Biochemist: The target is the transcriptional repressor NrdR from Fusobacterium nucleatum subsp. nucleatum. The site is mostly helical, and the binder is a nanobody, numbered sequentially along its chain.

Target: MKCPFCSSEDTKVVDSRTTIDGSTKRRRECNNCLKRFSTYERFEESPIYVVKKDNRRVKYDREKLLRGLTFATAKRNVSREELDKIITDIERSLQNSLISEISSKDLGEKVLEKLRELDQVAYVRFASVYKEFDDIKSFIEIVEEIKKD

Starting binder: QVQLVETGGGLVQPGGSLRLSCTASGFTDGVSYENWVRQAPGKGLEWLSGIFTRGNSKSYADSVKGRFTISRDNAKNTLYLQMNSLQPDDTAVYFCARFVFFLPDGQVEITDYWGQGTQVTVSS

Here is the predicted structure of the unmutated complex.
């Protein structure tokens, strides 16, 4: 470990502890300048980004996807637990492939595949809205504008 | 009484064309999204195309893009699907579906309406 004060590579661990969140805290000492500092070792979570049709990068949002699925399954015999499973399966798939970005189109196709197996009417509803608006939120905003008329 | 009625199905040779119509009655004014959906023998539903009634936005599934054209005659409250370059794998029952949207208290609710379907058979 390089010393942050003098840049010497000659540093040693003088204490190690496990923190409550399961990360490892290490107290280190530089053999060159004798200063001490702490370092942490922890699991790194990498965010996933959704690339829109216009090439904007938007951070993946589980709650937004859940809202879209809830919208598509309105008045259908589909439980919240089944929707959570779809989202978890998609998230696990993205994490296992080490992808940091996914196109909005590709994300939508993954959702459509899962919905088609679960409820074909919900699949049709999601397909119609997602293909037209790229996002359930955009469709909802348009509907709200028309309602104000 | 809300009703959707499809017409225009039939037997056609490969490479041929058909125009499907879906006439709606009993609907009140509202925000709706109108769709064509098909079901091939032994398969599930496949969404084909949709049109937004007040925005004139159109969308198509990749499987039919370039061959099928959705359109609407607002005066007749009729939805159309022009199908060109038909192939045997386009054989299916074709449905029109209208999704009517409501926003009670900021929550989006959907009521969907389906026609009975019209048979399209593409065969030599």

Structural biologist: All the structures and binding effects here are computed predictions, not measurements.

Biochemist: Each mutant is compared with the parent sequence, the best binder so far. Val31→Met + Phe99→Asp + Val108→Trp replaces residues touching target Ile146, Val124 and Arg125, and Phe71, respectively. Does it reduce affinity?

Structural biologist: Yes, predicted affinity falls sharply, and no reliable pose emerges. Burying aspartate may be costly, but the substitutions aren't separated.

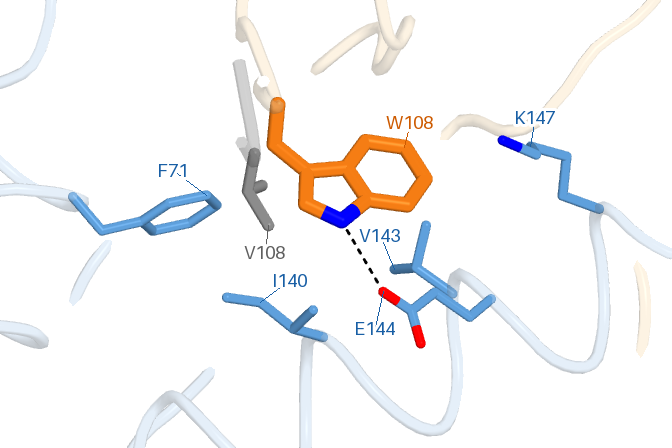
Val108→Trp near target Phe71 and Ile140, with the old side chain gray, the new orange and target residues blue. These views use one predicted model apiece and draw its polar contacts as dashes; some don't hold up in repeat predictions, and the text doesn't count them.

Biochemist: Binder Asn35 grazes target Ser128, while Ile110 rests against target Arg125 and Asp112 salt-bridges it. After Asn35→Gly + Ile110→Leu + Asp112→Gly, is binding more or less avid?

Structural biologist: Far less avid in the prediction, with no dependable pose. Losing the salt bridge may contribute.

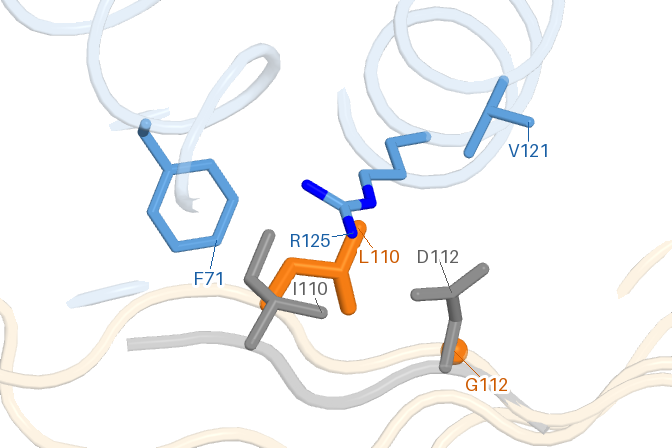
Ile110→Leu + Asp112→Gly, overlaid on the parent pose near target Arg125.

Biochemist: Binder Tyr33 contacts target Ser128 and Glu132, and Phe52 meets target Phe133, Phe139, Ile142 and Ile146. Would Tyr33→Gln + Asn35→Glu + Phe52→Pro be a stronger or weaker candidate?

Structural biologist: Much weaker, the prediction suggests, and its placement is uncertain. Removing two aromatic rings probably strips away hydrophobic packing.

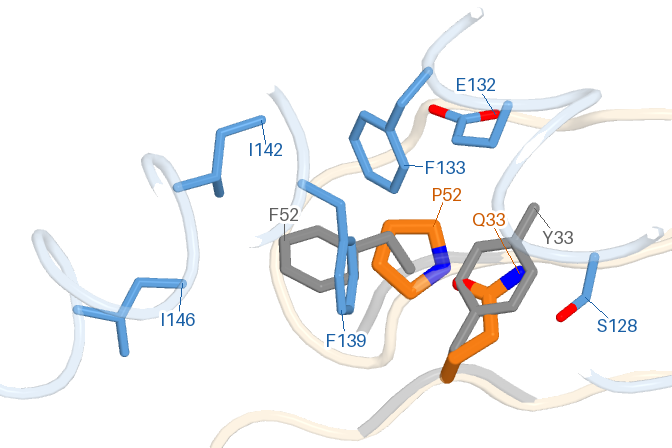
Tyr33→Gln + Phe52→Pro, overlaid on the parent pose near target Ser128 and Phe133.

Biochemist: Binder Pro104 makes no lasting target contact. Would you anticipate poorer binding from Pro104→Leu?

Structural biologist: No, comparable binding is expected. Leucine finds no stable partner either.

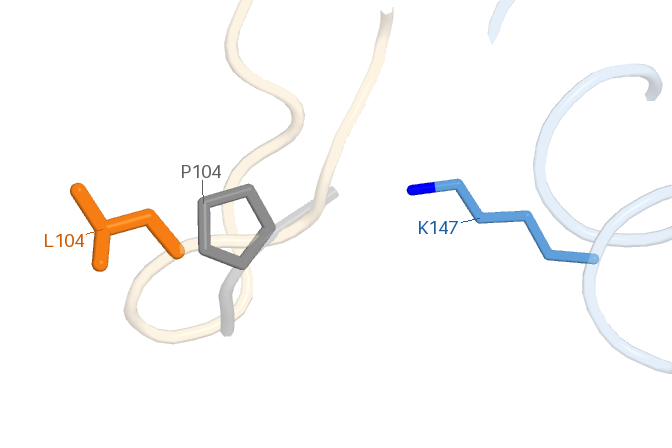
Pro104→Leu near target Lys147.

Biochemist: Binder Arg54 leans on target Ile146. Does Arg54→Leu outperform the parent sequence?

Structural biologist: No, their predicted binding is alike. Leucine keeps that contact, suggesting it needs only hydrocarbon.

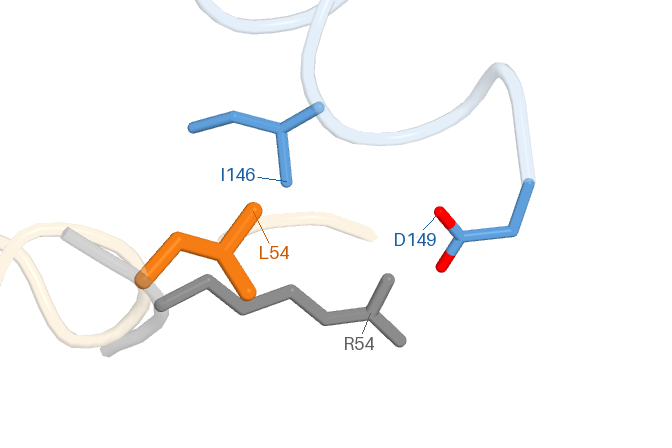
Arg54→Leu near target Ile146 and Asp149.

Biochemist: Binder Ser57 hydrogen-bonds to target Glu132. Does Ser57→Gly reduce affinity?

Structural biologist: No, predicted affinity rises, and this becomes the parent sequence. Glycine gives up that bond. Binder Tyr33 trades its hydrogen bond to the target's Ser128 backbone for packing against Phe139, and binder Thr111 hydrogen-bonds to target Lys75. Glycine may let the loops settle differently.

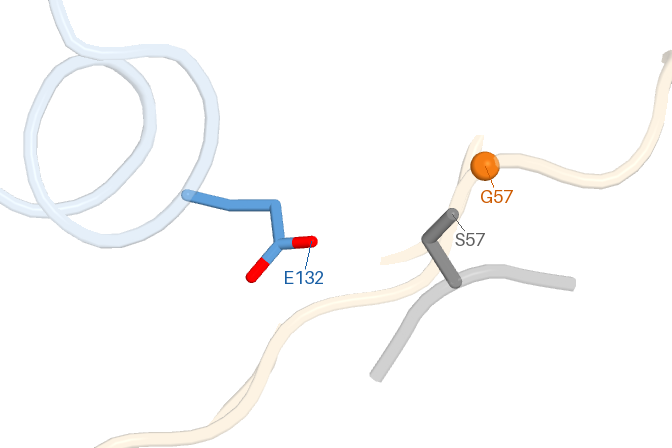
Ser57→Gly near target Glu132.

Biochemist: Binder Phe99 lies against target Val124 and Arg125. After Phe99→Leu, is binding more or less avid?

Structural biologist: Apparently neither; modelled binding looks unchanged. Leucine retains only the Arg125 contact, while binder Trp47 gains target Tyr123, perhaps compensating.

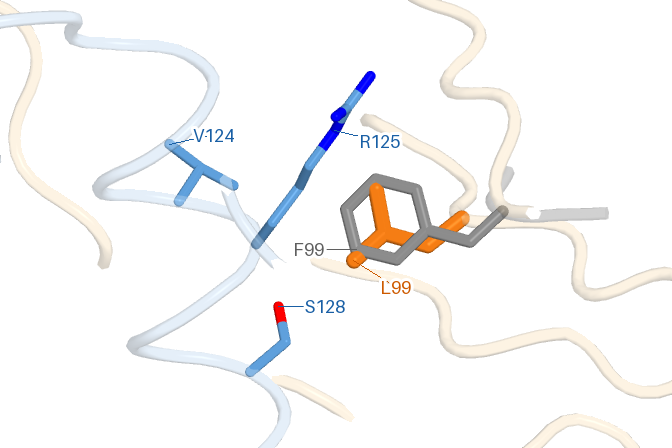
Phe99→Leu near target Val124 and Arg125.

Biochemist: Binder Val31 now touches target Val143, Ile146 and Lys147. Would Val31→Pro be a stronger or weaker candidate?

Structural biologist: Much weaker, by prediction. Proline keeps only Ile146, and binder Phe52, Phe101 and Val108 each lose a hydrophobic contact. In this sequence, a stiffer CDR1 may disturb neighbouring loops.

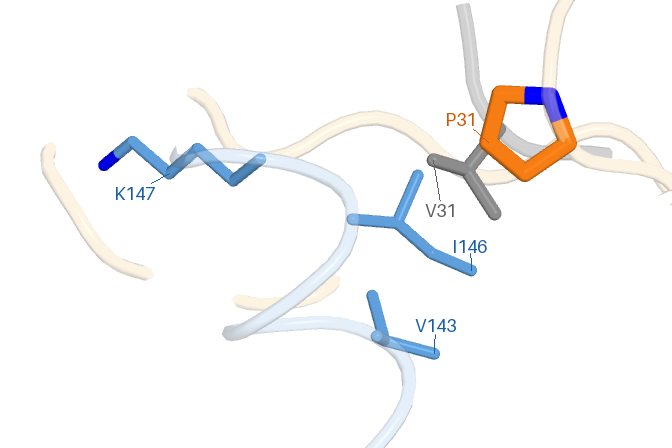
Val31→Pro near target Val143, Ile146 and Lys147.

Biochemist: Binder Asp112 pairs with target Arg125. Would you anticipate poorer binding from Asp112→Ser?

Structural biologist: Yes, far weaker binding is expected, without a trustworthy pose. Neutral serine cannot form the salt bridge, which probably anchors CDR3.

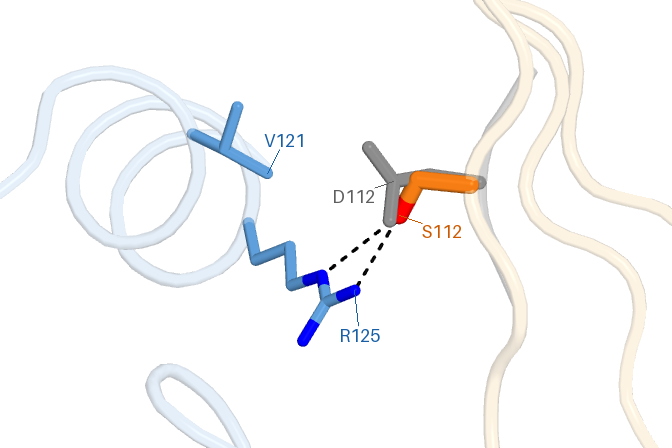
Asp112→Ser near target Val121 and Arg125.

Biochemist: Binder Asn35 only brushes target Ser128. Does Asn35→Leu outperform the parent sequence?

Structural biologist: No, they are predicted to bind alike. Leucine skims target Val124 and Ser128, probably burying too little to matter.

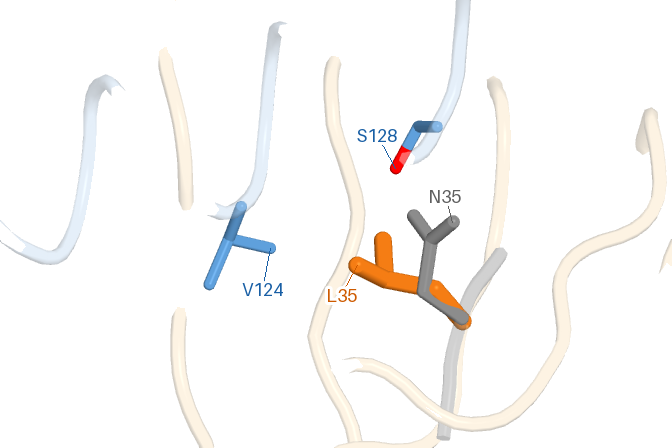
Asn35→Leu near target Val124 and Ser128.

Biochemist: Binder Lys58 hardly reaches target Glu132. Does Lys58→Asn reduce affinity?

Structural biologist: No, computed affinity seems steady. Asparagine is equally peripheral, so the charge appears dispensable.

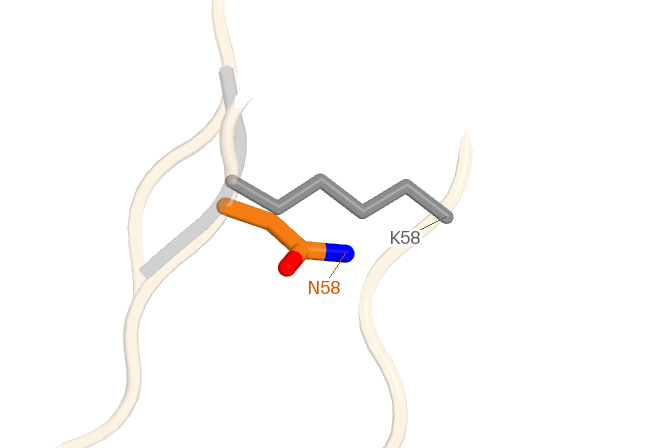
Lys58→Asn, with no target residue close enough to draw.

Biochemist: Back to binder Asp112, the partner of target Arg125. After Asp112→Trp, is binding more or less avid?

Structural biologist: Far less avid as modelled, with no convincing pose. A large ring apparently cannot stand in for the carboxylate.

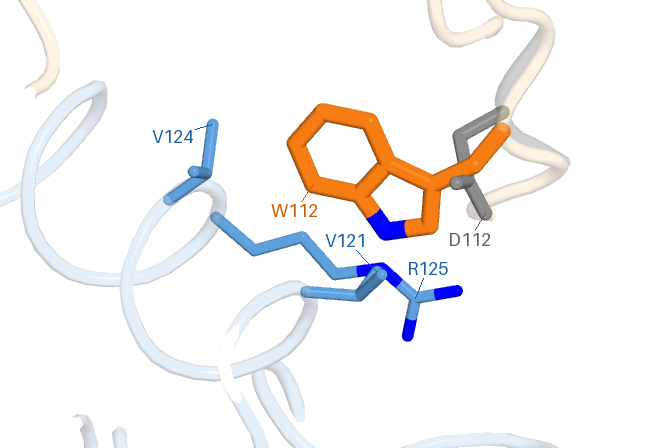
Asp112→Trp, overlaid on the parent pose near target Val124 and Arg125.

Biochemist: Binder Ser59 sits against target Glu132. Would Ser59→Lys be a stronger or weaker candidate?

Structural biologist: Weaker, the prediction says. Lysine salt-bridges target Asp135 and hydrogen-bonds to the target's Val129 backbone, but binder Tyr33, Phe52 and Arg54 each lose a hydrophobic contact. The polar gains seemingly don't repay that.

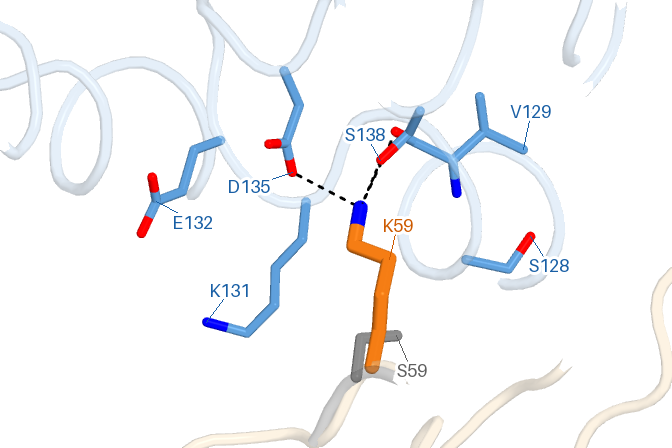
Ser59→Lys near target Val129, Glu132 and Asp135.

Biochemist: Binder Phe52 now spans target Phe133, Phe139, Ile142, Val143 and Ile146. Would you anticipate poorer binding from Phe52→Ile?

Structural biologist: Yes, weaker binding is expected. Isoleucine reaches only Phe133, probably lacking the ring's breadth.

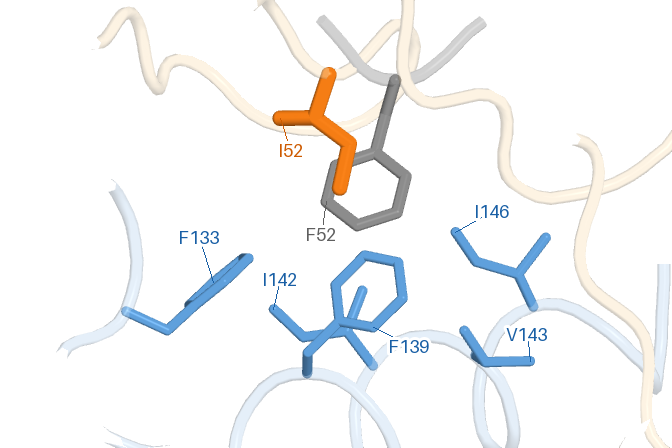
Phe52→Ile near target Phe133, Phe139 and Ile146.

Biochemist: Binder Val31 touches target Val143, Ile146 and Lys147; Tyr33 meets target Ser128, Phe133 and Phe139; Lys58 grazes target Glu132. Does Val31→Pro + Tyr33→Ile + Lys58→Ile outperform the parent sequence?

Structural biologist: Yes, predicted binding improves, and all three are carried forward. Pro31 touches target Lys147, Ile33 fits against target Ser128, Val129 and Phe139, and Ile58 stays marginal. Proline alone was very unfavourable, so context matters. Perhaps the smaller Ile33 accommodates it, but no mutant isolates that.

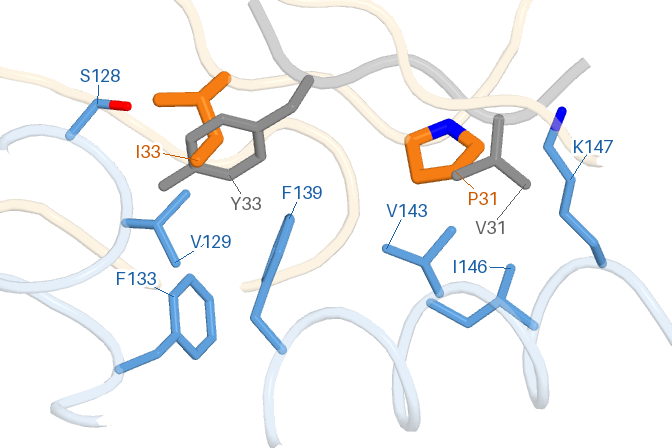
Val31→Pro + Tyr33→Ile near target Val129, Phe139 and Lys147.

Biochemist: In this parent sequence, Phe52 contacts target Phe133 and Phe139. Does Phe52→Trp reduce affinity?

Structural biologist: No, predicted affinity increases, and tryptophan is kept. Its partners are the same, so contacts alone don't explain the gain; the broader ring may cover them better.

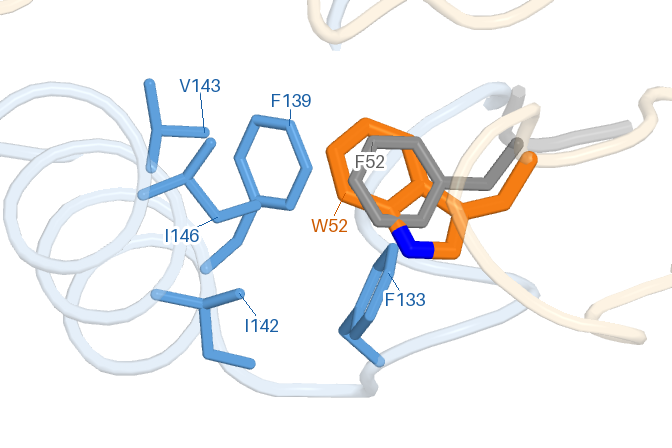
Phe52→Trp near target Phe133 and Phe139.

Biochemist: Binder Asn35 and Gly57 brush target Ser128 and Glu132, respectively, and Phe101 meets target Phe71, Phe139 and Val143. After Asn35→His + Gly57→His + Phe101→Trp, is binding more or less avid?

Structural biologist: Much less avid, by prediction. His35 presses on target Ser128, His57 hydrogen-bonds to target Glu132, and Trp101 exchanges target Phe71 for Ile146. Binder Ile33 loses its packing, so the combined bulk may crowd it out.

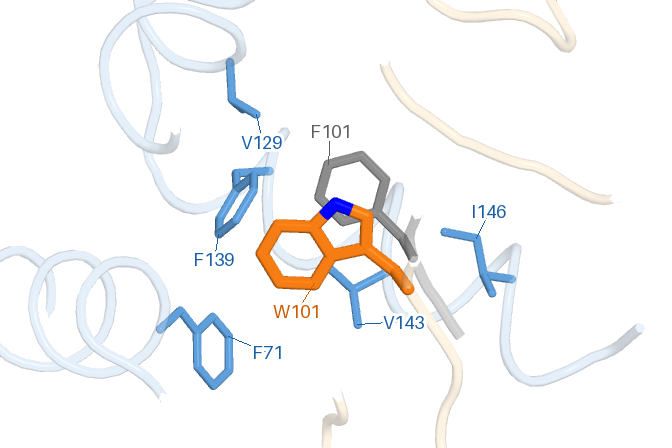
Phe101→Trp near target Phe71, Phe139 and Ile146.

Biochemist: Which design is best overall?

Structural biologist: The one carrying Val31→Pro + Tyr33→Ile + Phe52→Trp + Ser57→Gly + Lys58→Ile. It is predicted to bind far better than the start, with a confidently modelled interface.

Its sequence: QVQLVETGGGLVQPGGSLRLSCTASGFTDGPSIENWVRQAPGKGLEWLSGIWTRGNGISYADSVKGRFTISRDNAKNTLYLQMNSLQPDDTAVYFCARFVFFLPDGQVEITDYWGQGTQVTVSS

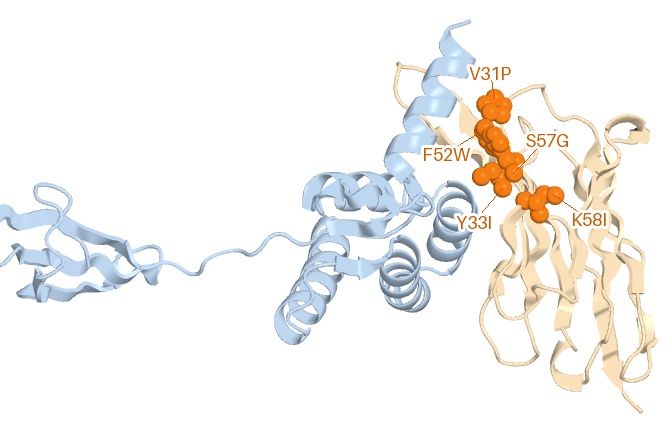
The final complex, with the target pale blue, the binder pale orange and substituted side chains as orange spheres.

Biochemist: What does this target want from a binder?

Structural biologist: The predictions favour a broad aromatic at binder position 52, against target Phe133 and Phe139, and aspartate at 112, facing target Arg125. They also favour glycine at 57, and proline at 31 when it comes with isoleucines at 33 and 58. Around these, binder Phe101 and Val108 cover target Phe71, while the hydrophobic framework residues Val37, Leu45 and Trp114 surround target Val124.

They argue against removing the charge at binder position 112, shrinking 52, or enlarging 35, 57 and 101 together. New polar bonds, like those from lysine at 59, look like a poor trade when they cost hydrophobic packing.